Client: The target is a bacterial DUF1273 family protein: MNKKVFISGSISIKRLPKEALKSIDKIISKKFEILVGDARGVDSLVQRYCASRGYYNVKVYSIYDIPRNKISDKFRFEKVEVTESVRRKRESERQQAKDQAMTRDCDYCLVIWNGKSKGSYANILRAKELKKGLKVVINN

The starting nanobody, numbered sequentially like the target, is: DVQLVESGGGLVQPGGSLRLSCAASESIPPGQPMAWYRQGPGEQRELVAVIISPELAVYADSVKGRFTISRDNAKNMVYLLMSNLRPEDTAVYYCNRLNKTPWGQGTQVTVSS

In silico complex, binder last:
């Protein structure tokens, strides 16, 4: 069975820490599928890193028909459908639907967190609640 | 409003140990993550450690292997055991419900010979 890893993190992070890169390299060596969002920050950095390694077993999730950021045409795309009630919510709340889908779909979660962002914290809690494998890397 | 009071700081030599305590004014839900932050002179407050669940604690790279966060829910206490202290660990240490206001007064840790 090919395992799936949801990689997420803070939008304010501008470079991936070495511990995160080591974890991604291990995921690549095992040929696991990477699930990642379409945001700036960690989402884009992970996508760029994978592309730089020639690794395209990557699926980009978005709540939009055209993802905000999809770095390579070779990455797969998954649109997350949202209900009308969710569409009316604030952007941060609407984006949770994407994170919920990736958490459900994955076997493992890797969260790269600045210790402050609420989205990354929510992903940590969600992974714990759903009993997913979880690794957290702090990048202050 | 939960009040958090930090204590246990002091002056210690490099290589020494301290145990910081955080007393909560009322019961904190067991599922509520609790964290220690620190702020050095002229620096921004940074996350040091967070206990997310009894089985999961996460640490900043600078303190991994030296610091241990724990909690005692029956006593409404959170602890930070600091060992092999270095001068760069000098800071005011704060306990918090994960970057939520209000912040406590903190407890000063000074590592100097």
């Amino acid at each position: 069975m090919n395992k799936k890893v949801f990689i997420s993190g803070s939008i304010s992070i501008k470079r991936l820490p070495k511990e995160a890169l080591k974890s991604i390299d291990k995921i690549i060596s095992k040929k696991f599928e990477i699930l990642v969002g379409d945001a700036r920050g960690v989402d884009s950095l992970v996508q760029r890193y994978c592309a730089s390694r020639g690794y395209y077993n990557v699926k980009v999730y978005s709540i939009y028909d055209i993802p905000r950021n999809k770095i390579s045409d070779k990455f797969r795309f998954e649109k997350v459908e949202v209900t009308e009630s969710v569409r009316r919510k604030r952007e941060s709340e609407r984006q949770q639907a994407k994170d919920q889908a990736m958490t459900r779909d994955c076997d493992y979660c890797l969260v790269i967190w600045n210790g402050k962002s609420k989205g990354s914290y929510a992903n940590i809690l969600r992974a714990k609640e759903l009993k997913k494998g979880l690794k957290v890397v702090i990048n202050n | 409003d939960v009040q958090l009071v930090e204590s246990g700081g002091g002056l210690v030599q490099p290589g020494g140990s301290l145990r910081l305590s955080c007393a909560a004014s009322e019961s904190i839900p067991p599922g509520q993550p609790m964290a220690w932050y620190r702020q050095g002179p002229g620096e921004q407050r940074e996350l040091v450690a967070v206990i997310i669940s009894p089985e999961l604690a996460v640490y900043a790279d600078s303190v991994k292997g030296r610091f241990t966060i724990s909690r005692d829910n029956a006593k409404n206490m959170v602890y930070l055991l600091m060992s092999n202290l270095r001068p760069e660990d000098t800071a005011v240490y704060y306990c918090n419900r994960l970057n939520k206001t209000p912040w406590g007064q903190g407890t000063q840790v000074t590592v100097s010979s």

Consultant: Every structure and binding change discussed here is a computed prediction, unconfirmed by measurement.

Client: The first round is V58R, in the binder's CDR2, where Val58 rests against the target's Val136 and Ile138. Is this variant expected to keep, gain or lose binding?

Consultant: It is likely to lose a great deal, and the model cannot place it reliably. A long, charged arginine probably suits this hydrophobic patch poorly. The starting design remains the baseline.

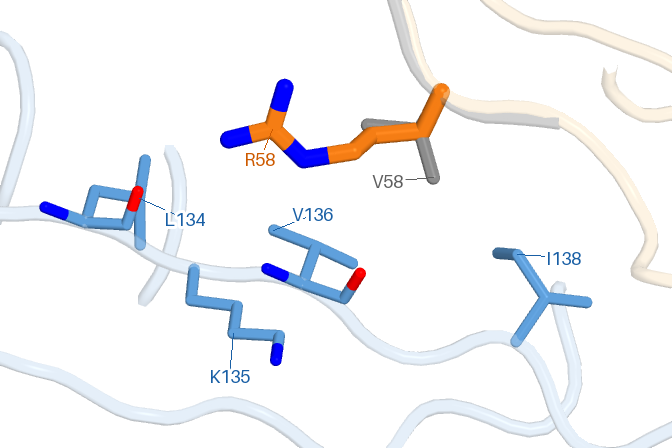
V58R laid onto the earlier pose near target Val136 and Ile138, with the old side chain gray, the new one orange and target residues blue. The close-ups each come from a single predicted structure, whose polar contacts are dashed; the description keeps to bonds found in a majority of the models.

Client: Gln32 in CDR1 grazes the target's Tyr121. Does Q32N weaken or strengthen predicted binding?

Consultant: Neither; it's about steady. The shorter asparagine has no lasting contact, suggesting that the original touch matters little. The baseline stands.

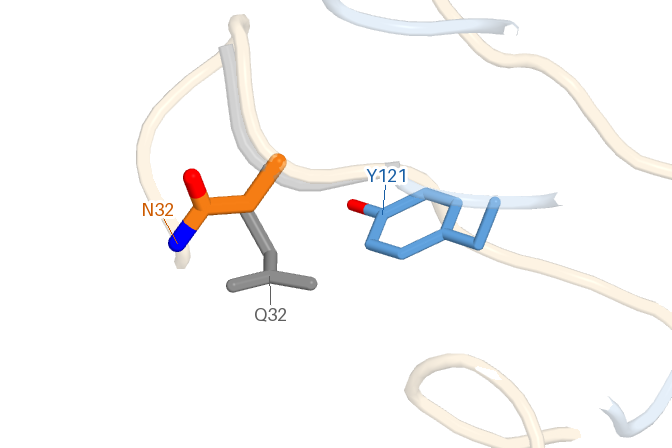
Q32N beside target Tyr121.

Client: Thr101 in CDR3 makes no consistent contact. Does T101K improve the modelled affinity?

Consultant: No, it stays roughly level. The lysine doesn't engage the target either, so its charge apparently finds no partner, and the mutation is left out.

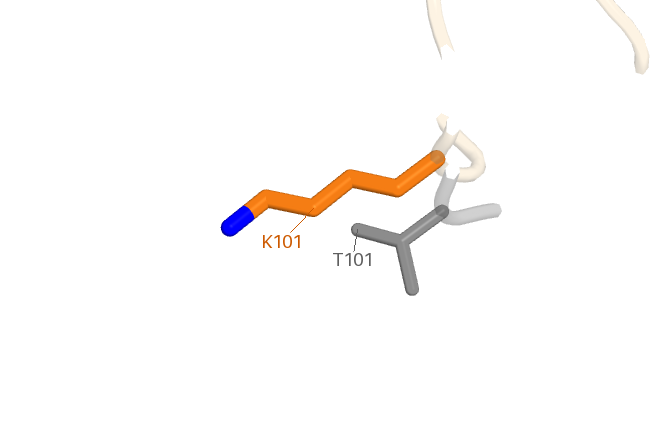
T101K, with no target residue close enough to draw.

Client: Ile52 in CDR2 leans on Ile124 in a target helix. Is predicted binding worse or better with I52Y?

Consultant: Much worse, and no dependable binding arrangement emerges. Tyrosine's large ring may crowd the helix, so isoleucine stays.

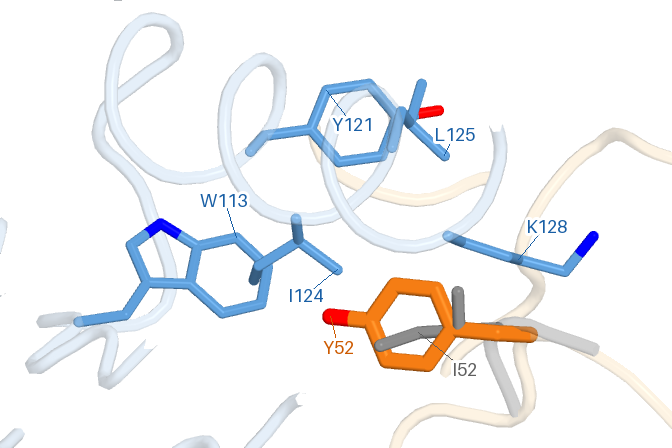
I52Y laid onto the earlier pose near target Tyr121, Ile124 and Leu125.

Client: Leu56 in CDR2 meets the target's Leu134, and Leu98 in CDR3 meets its Trp113 and Tyr121. Say whether L56F with L98M raises predicted binding.

Consultant: It doesn't; binding is essentially flat. Both replacements keep the same partners, plausibly because they preserve hydrophobic character. Neither is adopted this round.

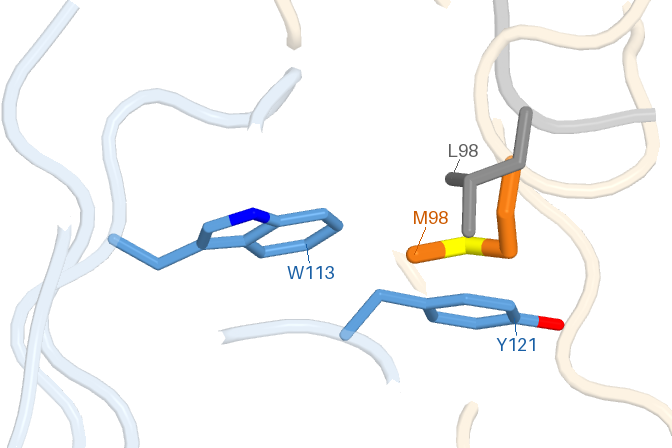
L98M beside target Trp113 and Tyr121.

Client: Asn99 in CDR3 just brushes the target's Lys116. What is expected of N99F: binding kept, gained or lost?

Consultant: A large gain is likely, making this the new baseline. Phe99 nestles against the target's Trp113, Lys116, Lys118 and Tyr121. Aromatic rings and the hydrocarbon stems of lysines probably make a good cradle for a nonpolar ring. Elsewhere, binder Glu46 reaches target Asn140, while binder Ile52 and Leu56 come away from target Ile124 and Leu134, respectively.

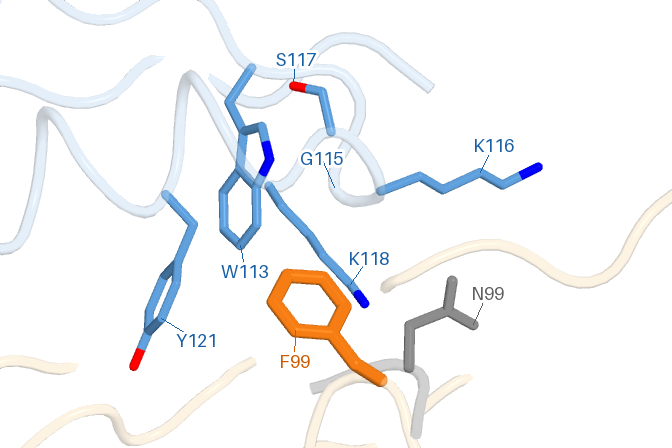
N99F among target Trp113, Lys116, Lys118 and Tyr121.

Client: Leu56 now lies against the target's Lys128, and Phe99 sits in that cradle. Do L56F and F99N together weaken or strengthen modelled binding?

Consultant: They weaken it sharply. Phe56 touches the target's Ile124, Lys128 and Leu134, but Asn99 retains only Lys116. Undoing the previous gain is the probable cause, though the mutations come together. The baseline holds.

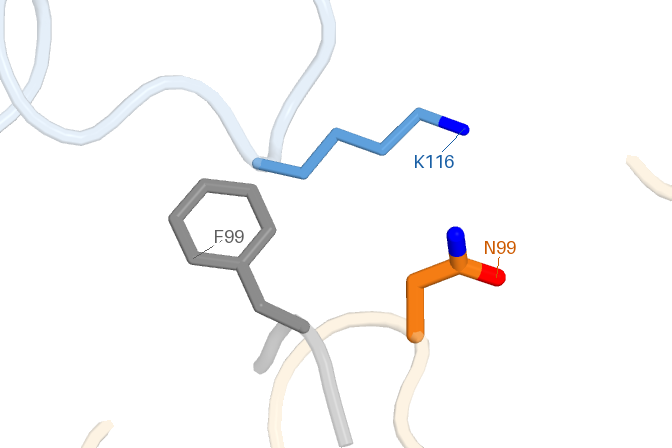
F99N near target Lys116, with the old binder laid onto the new pose.

Client: Take that same leucine, next to target Lys128. Does L56Q alone improve predicted affinity?

Consultant: No, affinity drops steeply. Gln56 only skims the target's Lys128 and Leu134. A polar amide presumably cannot replace leucine's hydrophobic packing, so leucine remains.

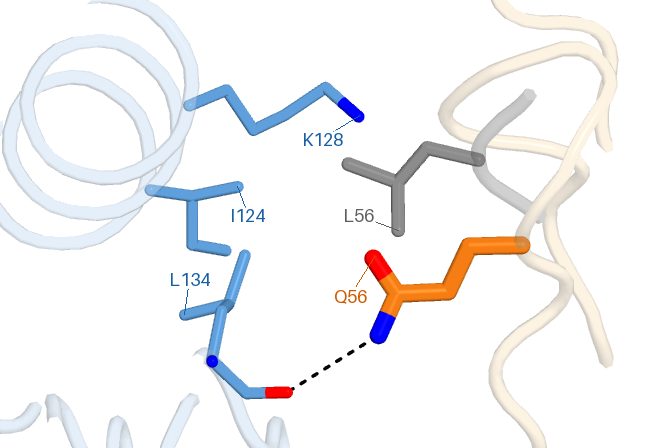
L56Q near target Ile124, Lys128 and Leu134.

Client: Ile28 in CDR1 has no regular partner, while Phe99 contacts the target's Trp113, Lys116, Lys118 and Tyr121. Is computed binding worse or better with I28L plus F99N?

Consultant: Far worse, so both are dropped. Leu28 also stays clear of the target, and Asn99 hardly reaches its Lys116. Binder Ile52 returns to target Ile124, but that apparently cannot make up for the missing ring.

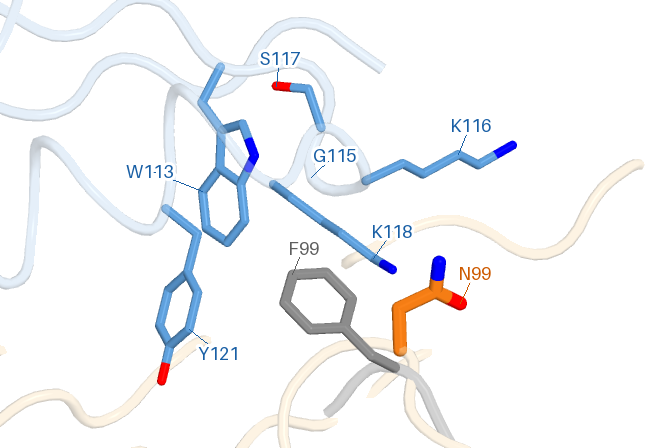
F99N amid target Trp113, Lys116, Lys118 and Tyr121.

Client: In the baseline, Pro33 of CDR1 lightly touches the target's Tyr121, and Ile52 presses against it. Say whether P33I with I52V raises predicted binding.

Consultant: It doesn't; it lowers it greatly, leaving the binder's placement uncertain. Losing proline may loosen the loop, or valine may be too short, but the two effects can't be separated. Neither mutation is kept.

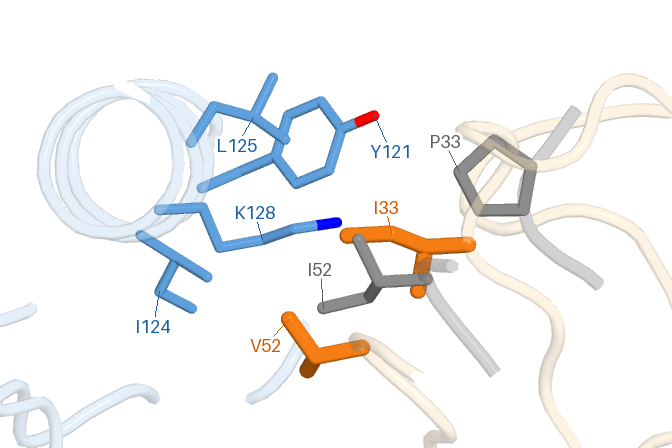
P33I and I52V near target Tyr121 and Ile124.

Client: Back to Phe99, between the target's aromatics and lysines. Is F99H expected to keep, gain or lose binding?

Consultant: It is likely to lose heavily. His99 holds only the target's Lys116, while binder Ile52 regains target Ile124. A smaller, more polar ring seems a poor substitute, so phenylalanine stays.

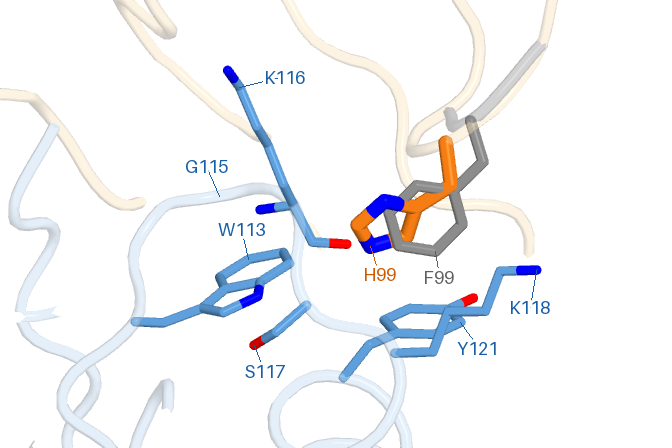
F99H among target Trp113, Lys116, Lys118 and Tyr121.

Client: Val58 still adjoins the target's Val136 and Ile138. Does V58L weaken or strengthen predicted binding?

Consultant: It strengthens it, and joins the baseline. Leu58 keeps Val136 and trades Ile138 for Ile124, bridging a target strand and helix. The extra reach probably helps because, unlike arginine's, it comes without charge.

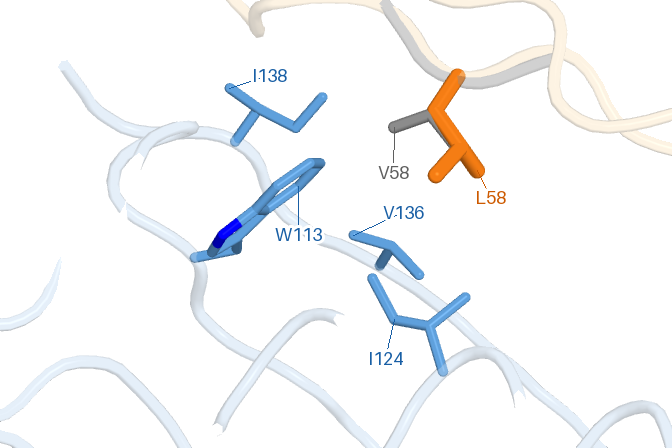
V58L near target Ile124, Val136 and Ile138.

Client: Tyr59 in CDR2 grazes the target's Ile138, and Phe99 fills its usual site. Do Y59L and F99V together improve modelled affinity?

Consultant: No, affinity falls a long way, and the baseline is unchanged. Leu59 has no stable partner, and Val99 keeps the target's Lys118 and Tyr121 but misses Trp113 and Lys116. Binder Pro33 settles against target Tyr121 as Ile52 leaves it, and binder Tyr37 hydrogen-bonds to the backbone of target Gly115. Valine may be too small, though Y59L could share the blame.

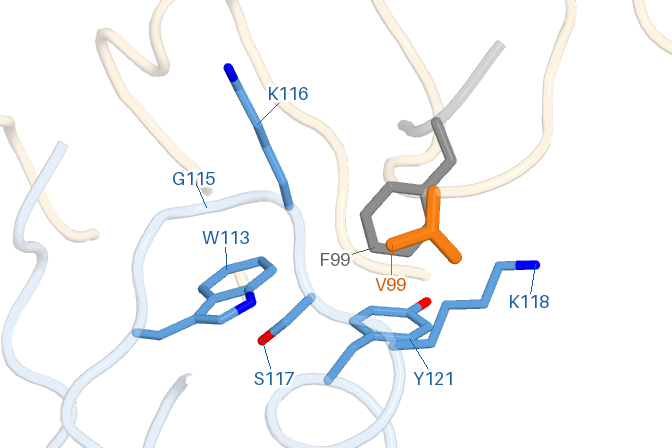
F99V among target Trp113, Lys116, Lys118 and Tyr121.

Client: Glu55 in CDR2 has no persistent contact. Is predicted binding worse or better with E55D?

Consultant: Neither; it's about unchanged, so Glu55 stays. Asp55 does form a salt bridge with the target's Lys128, but such pairs often add little when exposed to water, which may apply here.

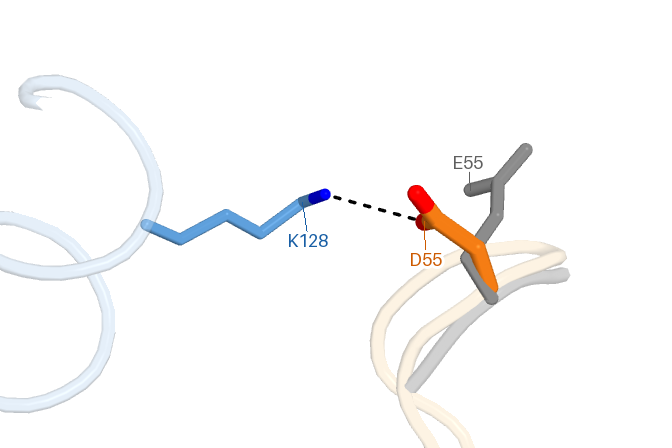
E55D beside target Lys128.

Client: Again Phe99, against the target's Trp113, Lys116, Lys118 and Tyr121. Say whether F99W raises computed binding.

Consultant: It doesn't; it lowers it, though less severely than histidine. Trp99 keeps the lysines and tyrosine and hydrogen-bonds to the backbone of target Lys116, but loses Trp113. Binder Leu47 also leaves target Gly115. The double ring may be too bulky to seat properly, and phenylalanine is retained.

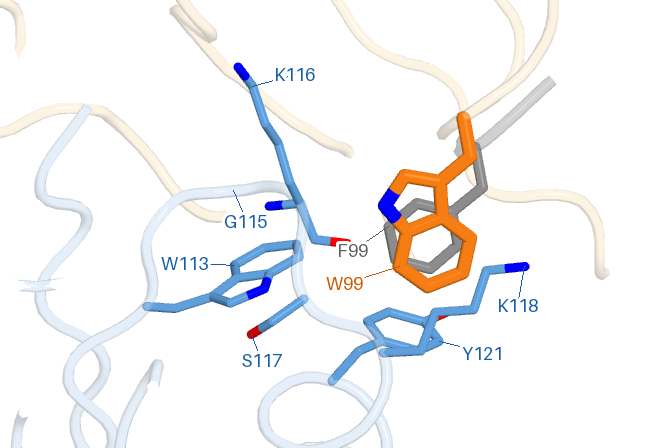
F99W among target Trp113, Lys116, Lys118 and Tyr121.

Client: Ser53 in CDR2 makes glancing contact with the target's Lys128. Should S53K keep, gain or lose binding?

Consultant: It is likely to keep it about level. Lys53 is just as marginal, and its flexibility may let the like charges avoid each other. The baseline stands.

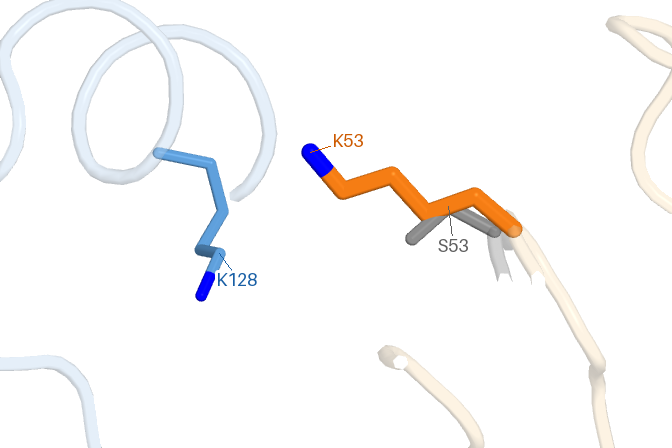
S53K beside target Lys128.

Client: Pro33 brushes the target's Tyr121, and Ile52 rests on it. Do P33S and I52W together weaken or strengthen predicted binding?

Consultant: They weaken it greatly and are discarded. Ser33 contacts and hydrogen-bonds to target Tyr121, Trp52 moves to target Leu125, and binder Val50 meets target Trp113. These contacts don't explain the loss. Excess bulk at position 52 would fit the tyrosine result, but removing proline could also matter.

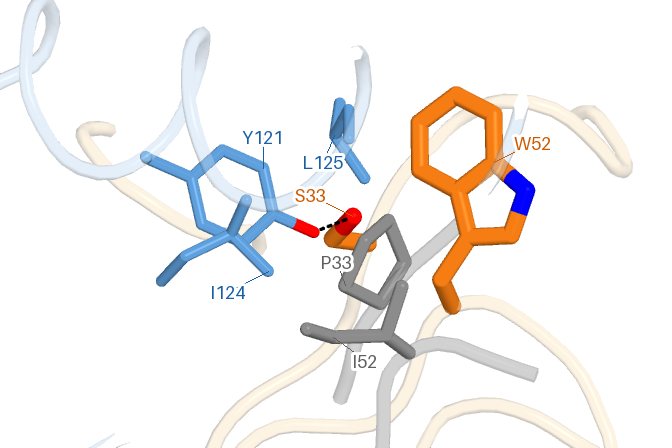
P33S and I52W near target Tyr121, Ile124 and Leu125.

Client: Leu56 currently touches the target's Leu134, while neighbouring Ala57 has no steady partner. Do L56F and A57I together improve predicted affinity?

Consultant: Yes, affinity improves, and both enter the baseline. Phe56 spreads across the target's Ile124, Lys128 and Leu134, while Ile57 stays off the target. In the framework, binder Gln44 gains a hydrogen bond to target Lys116, and binder Ala60 meets target Ile138. Broader hydrophobic coverage may help, but L56F brought no gain in its earlier pairings, and Ile57 might shape the loop. Neither earns the credit alone.

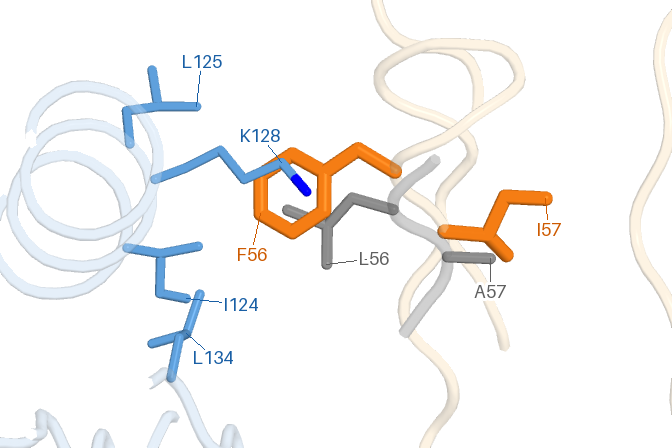
L56F and A57I near target Ile124, Lys128 and Leu134.

Client: Which design is best overall?

Consultant: This last one, carrying L56F, A57I, V58L and N99F. It is predicted to bind far better than the start, with a confidently modelled interface: DVQLVESGGGLVQPGGSLRLSCAASESIPPGQPMAWYRQGPGEQRELVAVIISPEFILYADSVKGRFTISRDNAKNMVYLLMSNLRPEDTAVYYCNRLFKTPWGQGTQVTVSS

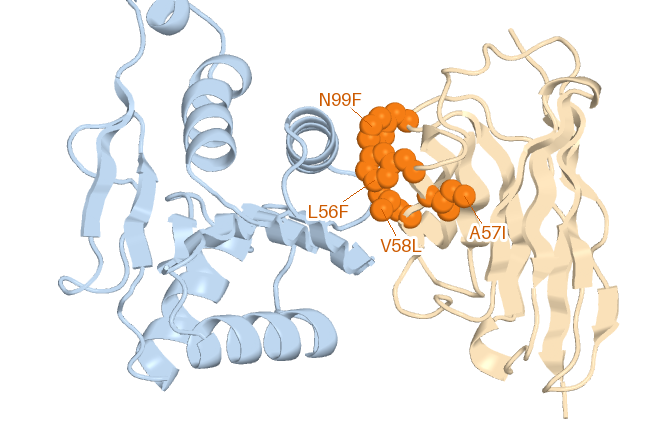
The final complex, with the target pale blue, the binder pale orange and side chains that differ from the start as orange spheres.

Client: What does this target want from a binder?

Consultant: The predictions favor well-fitted hydrophobic side chains. Foremost is phenylalanine at binder position 99, against the target's Trp113, Lys116, Lys118 and Tyr121, with Leu98 alongside. In CDR2 they favor leucine at 58 for the target's Ile124 and Val136, leucine or phenylalanine at 56 near its Leu134, and isoleucine at 52 against its helix. The framework also takes part, though untested by mutation: binder Leu47 covers target Trp113, Gly115 and Ile138, and binder Leu47 and Asp61 make backbone hydrogen bonds to target Asn140 and Ile138, respectively.

The predictions argue against arginine at 58, glutamine at 56, large rings at 52, and smaller, more polar or bulkier residues at 99. Replacing Pro33 is suspect, though never tested alone. The polar and charged swaps at 32, 53, 55 and 101 bring no predicted benefit, even when a salt bridge appears.